A binder at this site has to cover exposed aromatic and aliphatic side chains, satisfy stretches of open loop backbone, and cope with the acidic residues around them. The target is a glutaredoxin domain-containing protein from Oceanospirillaceae, and the binder is an antibody Fv. All structures and changes in binding here come from computation, not measurement.

The target sequence: MTQYVLNRLIKVVAMMSVLFSVHGMAQEPLQAKTVQVESEVILFSAEWCGYCKKAKQFLNENDIKFTELDLDKSDDNIDRFEAAGGEGIPYLVVGEQKLAGFDKKDYVKVFRL

The starting binder: VH: EVQLLESGGGLVQPGGSLRLSCAASGFTIENAYMAWVRQAPGKGLEWVSRIMGSRGNTHYADSVKGRFTISRDNSKNTLYLQMNSLRAEDTAVYYCAGAEFPDSDTPLREFYLGFQHWGQGTLVTVSS VL: DIQMTQSPSSLSASVGDRVTITCRASQSISTYLAWYQQKPGKAPKLLIYKASTLHTGVPSRFSGSGSGTEFSLTISGLQPDDFATYYCQQISLKTSTFGQGTKVEIK

Here is the predicted structure of the unmutated complex.
């Protein structure tokens, strides 16, 4: 093989490696964003609470996994609510972030949607 | 105008029973933390019992647990306290009290608002 | 089982005085505390909730402060209408406890 042919083969392999690298890079930002959204999500609620239903609808529509703690179902849920600084429902806890009430803009911001 | 009107107090012997009623108007008791609070003559206030939520969940002070039953009839907007096995220490004025939660149109249902609404009280005397 | 201890049990004051009533909880209750005024033969009247929030229609001379285990009610510029008994209340979604009361009397 001549030096000229070998150099052309190296350039073709290098271009294919760059294309695979660009494809892999395009997917990493989505996975990193998904990992941040998967922090522990707790919603304190009650069945008679209309805005609690709206908060749950928002979470479900955006495929956000969450644990619902209904204040009418156990005293342990009330104890956890008060320990988390809850003063009303819905009360959303996402890691260390705490949102009193349902505001769509605040939920969008907390979940980086 | 919000109004709470208690009735059913009276004189009863130890071991007897009474049923207190509290008729509410001007707000819906189903949407509220409803409580009985008593005050023995010349003494302070004592929280007795409460009912709250669509399931009507109840809690009681230890001093009345197993003897008193709080209940409500949402269709009549009326709170009740069934008092059984009455003792001299149960002698008190019994107040009906309520803490409204914000209605379903608010983004936050706030708790811990204190009792905004009180009845006039009804006297229960337990004496031989 | 949370106990609420008020002090003093009673006090004498003159119109225009500043008075402070304290309430101590046996455990932390965050800001879950209310203050009530009661006059003889009448039901209690809500003054303050969440430790420091003034209930609608209550005069601004009433103020509340504190969190955790120590709370106070202050009346700045005592008026004739303010001679009454005052109660603190620990509020919970489960059980609740009142303090024993503080009687404010005219000097």
């Amino acid at each position: 093989m001549t030096q000229y042919v070998l150099n052309r083969l190296i350039k073709v392999v290098a271009m294919m490696s760059v294309l695979f690298s660009v494809h892999g890079m395009a997917q990493e930002p989505l996975q990193a964003k998904t990992v941040q959204v998967e922090s522990e999500v707790i919603l304190f609620s009650a069945e008679w609470c209309g805005y609690c239903k709206k908060a749950k609808q928002f979470l479900n529509e955006n495929d956000i996994k969450f644990t619902e703690l209904d204040l009418d179902k156990s005293d342990d849920n009330i104890d956890r609510f008060e320990a988390a600084g809850g003063e009303g429902i819905p009360y959303l806890v996402v890691g260390e972030q705490k949102l009193a009430g349902f505001d769509k803009k605040d939920y969008v911001k907390v979940f980086r949607l | 105008e919000v109004q709470l009107l208690e009735s059913g107090g009276g004189l009863v012997q130890p071991g007897g029973s009474l049923r207190l009623s509290c008729a509410a108007s001007g707000f819906t008791i189903e949407n509220a933390y409803m409580a009985w609070v008593r005050q023995a003559p010349g003494k302070g206030l004592e929280w007795v019992s409460r009912i709250m939520g669509s399931r009507g969940n109840t809690h009681y002070a230890d001093s009345v647990k197993g003897r008193f039953t709080i209940s409500r009839d949402n269709s009549k907007n009326t709170l009740y306290l069934q008092m059984n096995s009455l003792r001299a220490e149960d002698t008190a004025v019994y107040y009906c009290a309520g803490a409204e939660f914000p209605d379903s149109d608010t983004p936050l249902r706030e708790f811990y608002l204190g009792f905004q609404h009180w009845g006039q009280g009804t006297l229960v005397t337990v004496s031989s | 089982d949370i106990q609420m201890t008020q002090s003093p049990s009673s006090l004498s004051a003159s119109v225009g005085d500043r008075v402070t009533i304290t309430c101590r909880a046996s455990q932390s209750i965050s800001t879950y505390l209310a203050w009530y005024q009661q006059k003889p033969g009448k039901a209690p009247k809500l003054l303050i909730y969440k430790a420091s929030t003034l209930h609608t229609g209550v005069p601004s001379r009433f103020s509340g402060s504190g969190s955790g285990t120590e709370f106070s009610l202050t009346i700045s510029g005592l008026q004739p209408d303010d001679f009454a008994t005052y109660y603190c209340q620990q509020i919970s979604l489960k059980t609740s406890t009142f303090g024993q009361g503080t009687k404010v009397e005219i000097k």

Binder residues carry H: or L: for the heavy or light chain, numbered sequentially along each; target residues have no prefix. At the outset, CDR-H3 pairs with the backbone of Glu87, Ile89 and Phe102 and lies against Trp48 and Phe81. CDR-H2 reaches Asp72 and Asp75, while the light chain meets the helix bearing Ile78 and Glu82. Each design is made from the best so far, the baseline.

There is reason to expect that H:phenylalanine 101 to arginine, with H:glutamate 110 to aspartate, makes binding neither stronger nor weaker. The phenylalanine rests on Trp48, whereas arginine finds no lasting partner, so that contact seems dispensable here. Either acid at H:110 only grazes Glu87 and Gly88. The baseline stands.

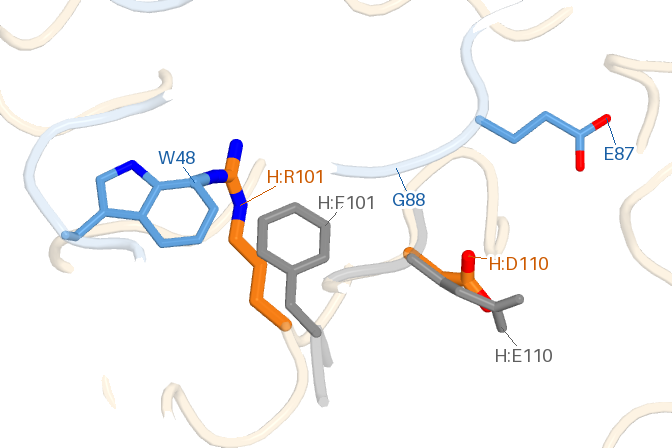
H:phenylalanine 101 to arginine and H:glutamate 110 to aspartate near Trp48, Glu87 and Gly88, with old side chains gray, new ones orange and target residues blue. Throughout, dashed lines are the polar contacts of just the one model drawn; the discussion ignores those that don't recur across predictions.

With H:arginine 55 to serine and H:proline 107 to lysine in place, predicted binding stays level. Serine removes a positive charge beside Lys73 and hydrogen-bonds to the Asp72 backbone. Lysine keeps proline's contact with Tyr51 and its backbone bond to Phe102, and also leans on Phe102. The loss of the L:Leu93 backbone bond to Glu82 may offset these gains. Neither edit is kept.

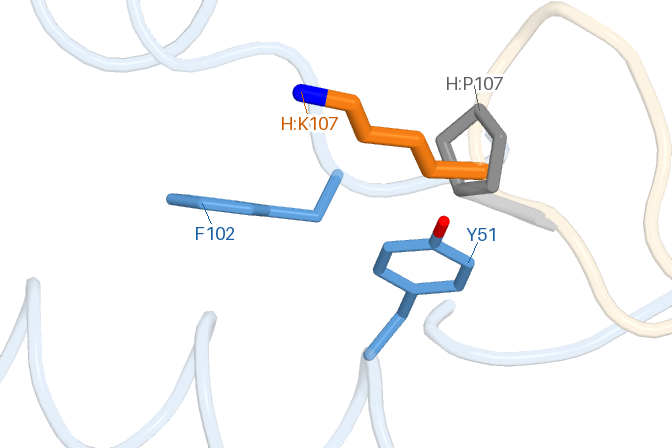
H:proline 107 to lysine beside Tyr51 and Phe102.

The binder bearing H:tyrosine 112 to valine and L:threonine 31 to proline is predicted to engage the target less tightly than the baseline does. The tyrosine lies against Phe81, Glu82 and Glu87 and hydrogen-bonds to Glu82; valine, short and without a hydroxyl, does none of this. L:Thr31 has only a marginal contact with Glu87 to lose, making the tyrosine the likelier cause. Both edits are dropped.

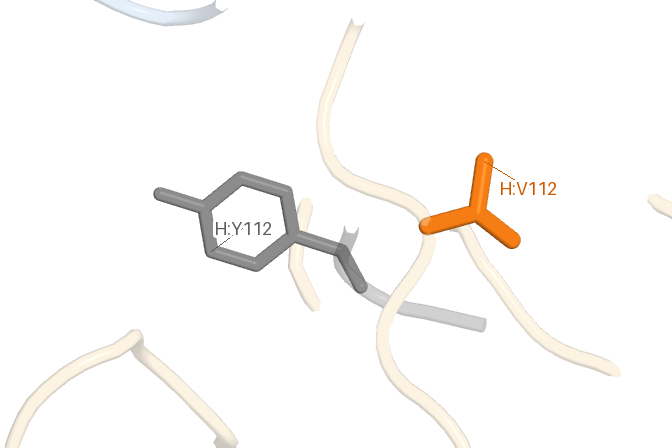
H:tyrosine 112 to valine, with the old binder laid onto the new pose.

After H:arginine 109 to histidine and H:phenylalanine 111 to lysine, the modelled binder holds on more loosely than the baseline does. Histidine keeps Trp48 and the Ile89 backbone bond, trading packing on Ile89 for Cys49. Lysine forms a salt bridge with Glu82 but vacates the hydrophobic patch of Trp48, Leu71, Phe81 and Ile89, and H:Tyr112 loses Phe81 and its bond to Glu82. An exposed ion pair probably cannot repay that, and the baseline remains.

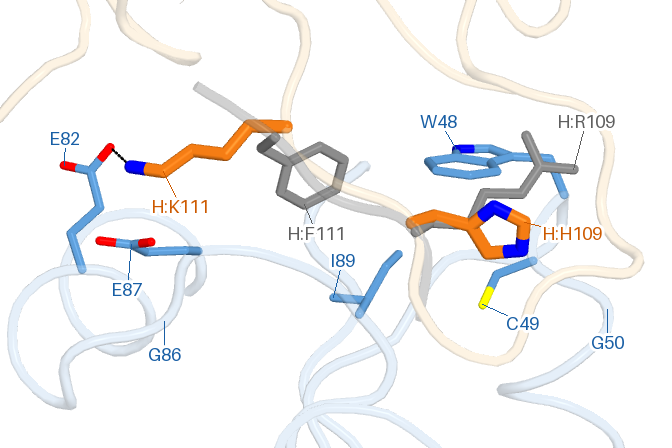
H:arginine 109 to histidine and H:phenylalanine 111 to lysine among Trp48, Cys49, Glu82, Glu87 and Ile89.

If H:aspartate 105 to glutamate and L:leucine 93 to phenylalanine are introduced, binding is expected to weaken. The aspartate merely brushes Tyr51, and glutamate has no stable contact. The leucine sits against Ile78 and Phe81, its backbone bonded to Glu82, while phenylalanine retains only Ile78. The rigid ring may fit this helix face poorly. The pair is discarded.

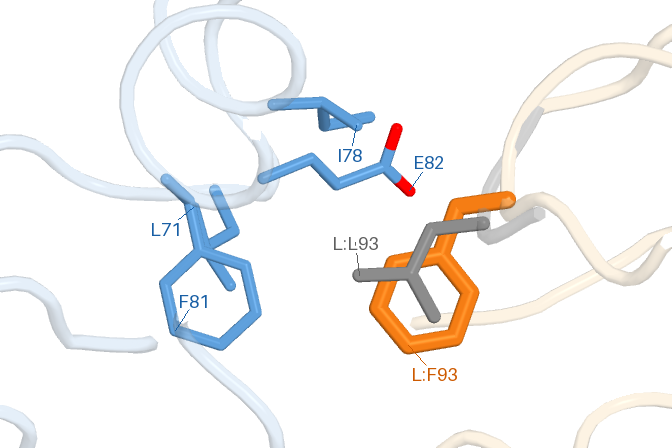
L:leucine 93 to phenylalanine near Leu71, Ile78, Phe81 and Glu82.

Versus the baseline, the design with H:methionine 52 to glycine and L:serine 30 to asparagine is predicted to bind better. Asparagine's amide reaches the Glu82 backbone, where serine has no steady partner. Neither residue at H:52 holds the target, so any effect there is presumably indirect. H:Asp105 settles onto Tyr51 and L:Tyr32 onto Gly86, while H:Phe101 slips from Trp48. Both edits enter the baseline.

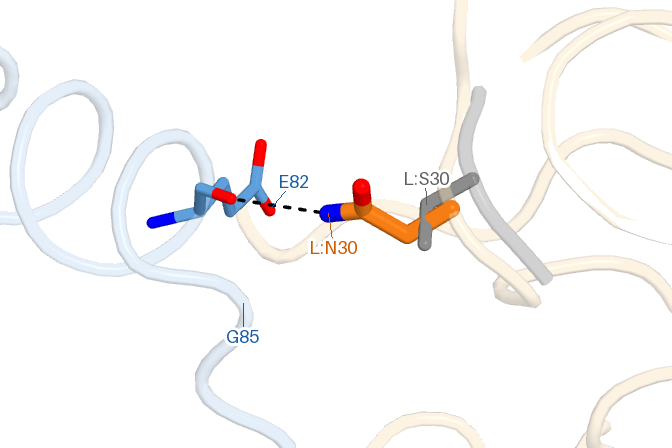
L:serine 30 to asparagine beside Glu82 and Gly85.

We can expect H:arginine 55 to lysine, with H:glutamate 110 to tyrosine, to make binding weaker. In this baseline H:Arg55 forms a salt bridge with Glu47 and rests on Asp72, and lysine does the same. Tyrosine, like glutamate, hardly meets Glu87 and Gly88. The contacts do not explain the loss, and neither edit is retained.

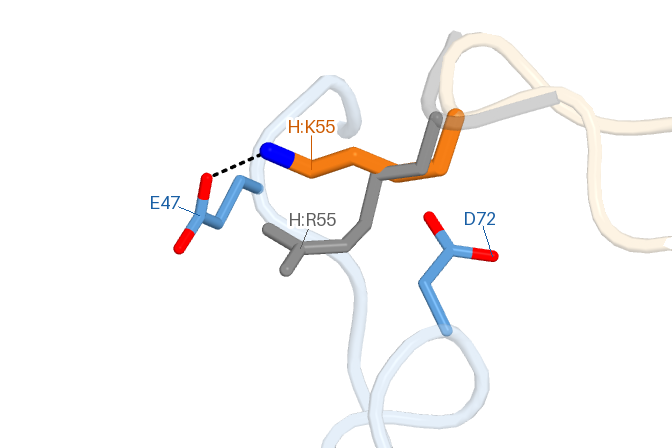
H:arginine 55 to lysine beside Glu47 and Asp72.

With H:phenylalanine 111 to leucine and L:tyrosine 32 to glutamate in place, computed binding stays about level. Leucine gives up packing on Leu71 and Glu87 but keeps Trp48, Phe81, Gly88, Ile89 and the Glu87 backbone bond. Glutamate abandons tyrosine's hold on Glu82 and Gly86 and puts negative charge near Glu82 and Glu87, while L:Asn30 loses its hydrogen bond. That looks costly, so the leucine may be compensating. The baseline is unchanged.

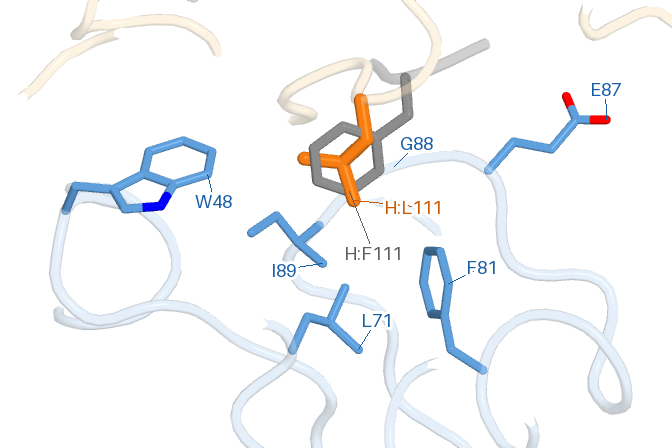
H:phenylalanine 111 to leucine among Trp48, Leu71, Phe81, Glu87, Gly88 and Ile89.

The binder bearing H:serine 54 to tyrosine and H:phenylalanine 111 to leucine engages the target more tightly than the baseline does, by prediction. Leucine makes the same contacts as in the previous design, now with L:Tyr32 intact. Tyrosine replaces serine against Trp48, plausibly offering the indole a broader surface. The credit cannot be divided, but the pair prevails despite losing the H:Arg55 salt bridge and the L:Leu93 backbone bond, and becomes the baseline.

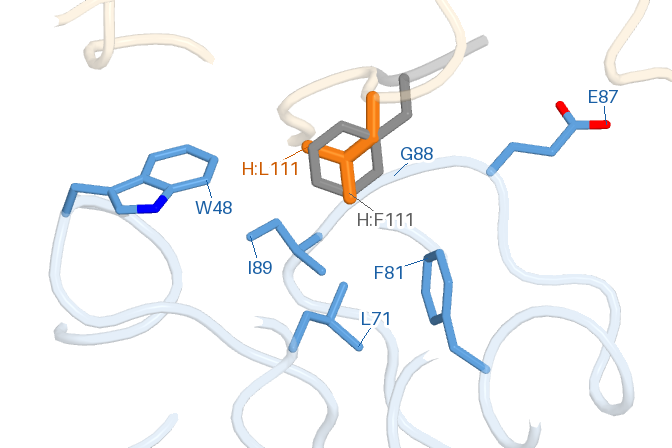
H:phenylalanine 111 to leucine, shown with Trp48, Leu71, Phe81, Glu87, Gly88 and Ile89.

After H:leucine 108 to valine and H:leucine 111 to alanine, the binder is predicted to hold on far more loosely than the baseline does. Valine keeps Gly88 and Gly101 but falls short of Ile89 and Ala100. Alanine keeps Phe81 and the Glu87 backbone bond but loses Trp48, Gly88 and Ile89, and H:Tyr54 also leaves Trp48. Shortening both leucines probably hollows out the hydrophobic centre of the interface, so they stay.

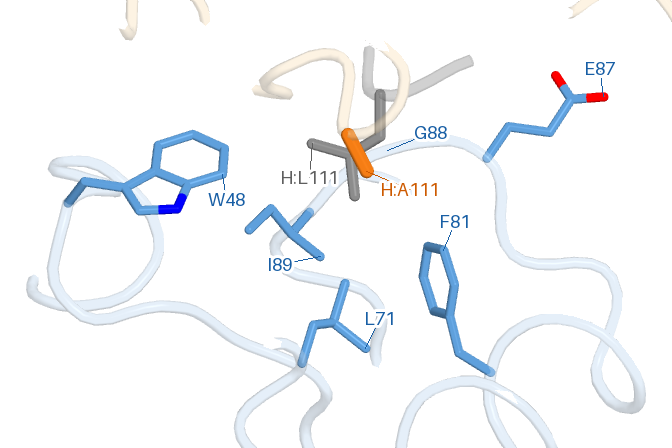
H:leucine 111 to alanine among Trp48, Leu71, Phe81, Glu87, Gly88 and Ile89.

If H:tyrosine 112 to tryptophan and L:serine 92 to arginine are introduced, modelled binding weakens greatly. Arginine forms a salt bridge with Glu82, which serine scarcely reaches. Tryptophan, however, loses tyrosine's packing and its bond to Glu82, and only skims Glu87. Taken with the valine design, this suggests that the spot suits tyrosine's particular shape and hydroxyl, though the arginine may also compete for Glu82. Neither edit goes forward.

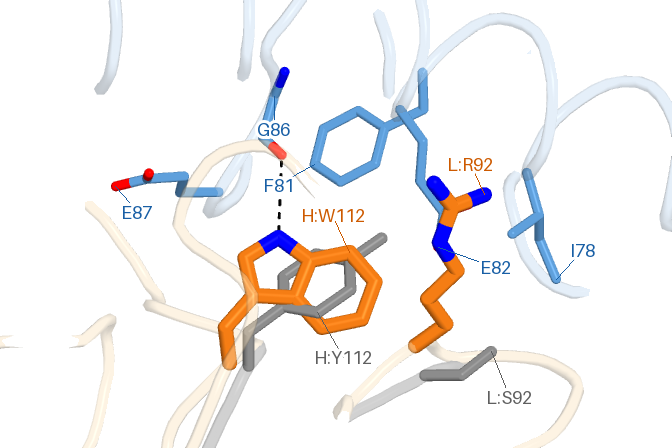
H:tyrosine 112 to tryptophan and L:serine 92 to arginine near Ile78, Phe81, Glu82 and Glu87.

Against the baseline, the design with H:phenylalanine 101 to tyrosine and H:arginine 109 to isoleucine is computed to bind better. Tyrosine lies on Trp48, which the phenylalanine now only brushes. Isoleucine preserves arginine's Trp48 contact and Ile89 backbone bond and adds Cys49. H:Ser104 also meets Trp48 and pairs with the Gly50 backbone. A closer enclosure of the tryptophan is the likely benefit, and both edits are carried forward.

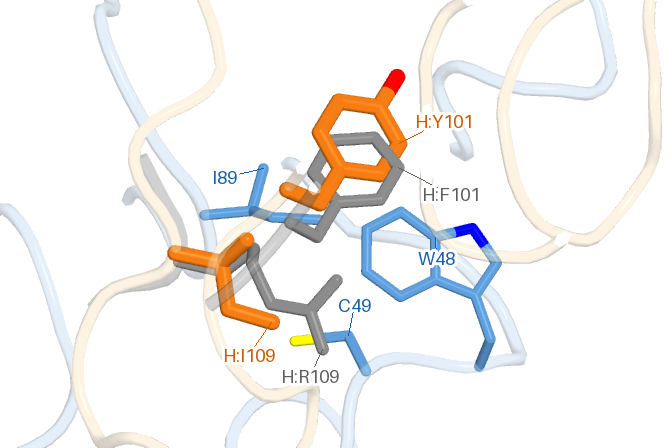
H:phenylalanine 101 to tyrosine and H:arginine 109 to isoleucine around Trp48, Cys49 and Ile89.

There is reason to expect that H:tyrosine 54 to tryptophan, with L:tyrosine 32 to histidine, weakens binding. Tryptophan keeps Trp48 and adds Glu47, but H:Arg55 and H:Asn57 lose contacts with Asp72, and H:Ser104 comes off Trp48. Histidine exchanges tyrosine's contacts with Glu82 and the Gly86 backbone for a hydrogen bond to Glu87. Since glutamate at L:32 was tolerated in an earlier pairing, the larger ring at H:54 may be disturbing its neighbours. The baseline holds.

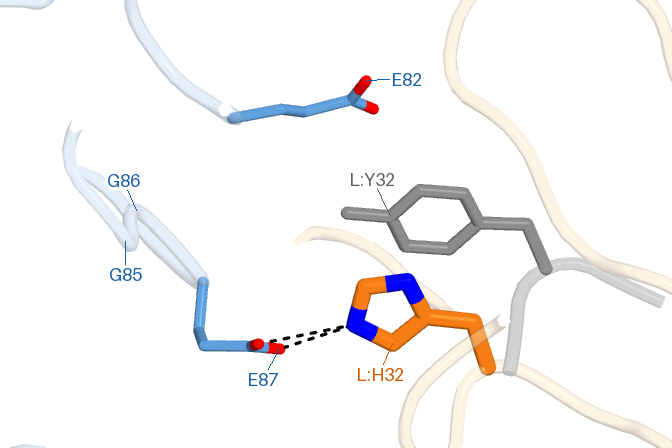
L:tyrosine 32 to histidine near Glu82, Gly85, Gly86 and Glu87.

With H:tyrosine 54 to histidine and H:leucine 111 to histidine in place, predicted binding is about level. H:His54 still covers Trp48. H:His111 keeps Ile89 and the Glu87 backbone bond but loses Phe81 and Gly88, while L:Lys50 gains contact with Glu87. A compact polar ring thus appears tolerable at both positions, though the edits are not adopted.

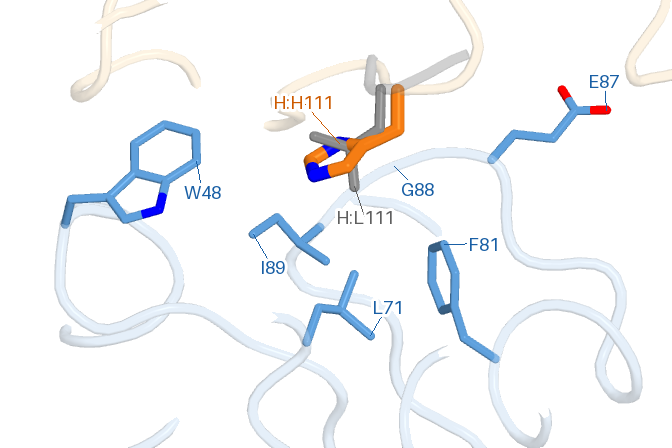
H:leucine 111 to histidine among Trp48, Leu71, Phe81, Glu87, Gly88 and Ile89.

The best design overall carries H:Gly52, H:Tyr54, H:Tyr101, H:Ile109, H:Leu111 and L:Asn30, and is predicted to bind far better than the starting antibody, with a confidently modelled interface.

Its sequence: VH: EVQLLESGGGLVQPGGSLRLSCAASGFTIENAYMAWVRQAPGKGLEWVSRIGGYRGNTHYADSVKGRFTISRDNSKNTLYLQMNSLRAEDTAVYYCAGAEYPDSDTPLIELYLGFQHWGQGTLVTVSS VL: DIQMTQSPSSLSASVGDRVTITCRASQSINTYLAWYQQKPGKAPKLLIYKASTLHTGVPSRFSGSGSGTEFSLTISGLQPDDFATYYCQQISLKTSTFGQGTKVEIK

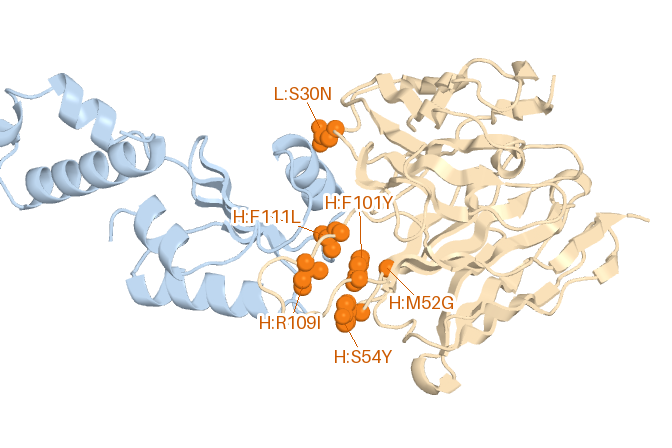
The final complex, with the target pale blue, the binder pale orange and side chains that differ from the start as orange spheres.

The predictions favor a CDR-H3 that pairs with the backbone of Gly50, Glu87, Ile89 and Phe102 while covering the nonpolar surface between them. That means leucine at H:108 and a medium-sized side chain, preferably leucine, at H:111, both against Ile89. Trp48 is best surrounded by rings at H:54 and H:101 and an isoleucine at H:109. H:112 wants tyrosine, to lie on Phe81 and bond to Glu82. At the rim, the favored design keeps L:Leu93 on Ile78, L:Lys94 paired with Asp79, and neutral hydrogen-bond donors at L:30 and L:32 facing the target's backbone.

Because the edits come in pairs, these preferences are inferences. The predictions argue against shortening the central leucines together, enlarging H:54, H:112 or L:93, and giving up packing to gain a salt bridge with Glu82.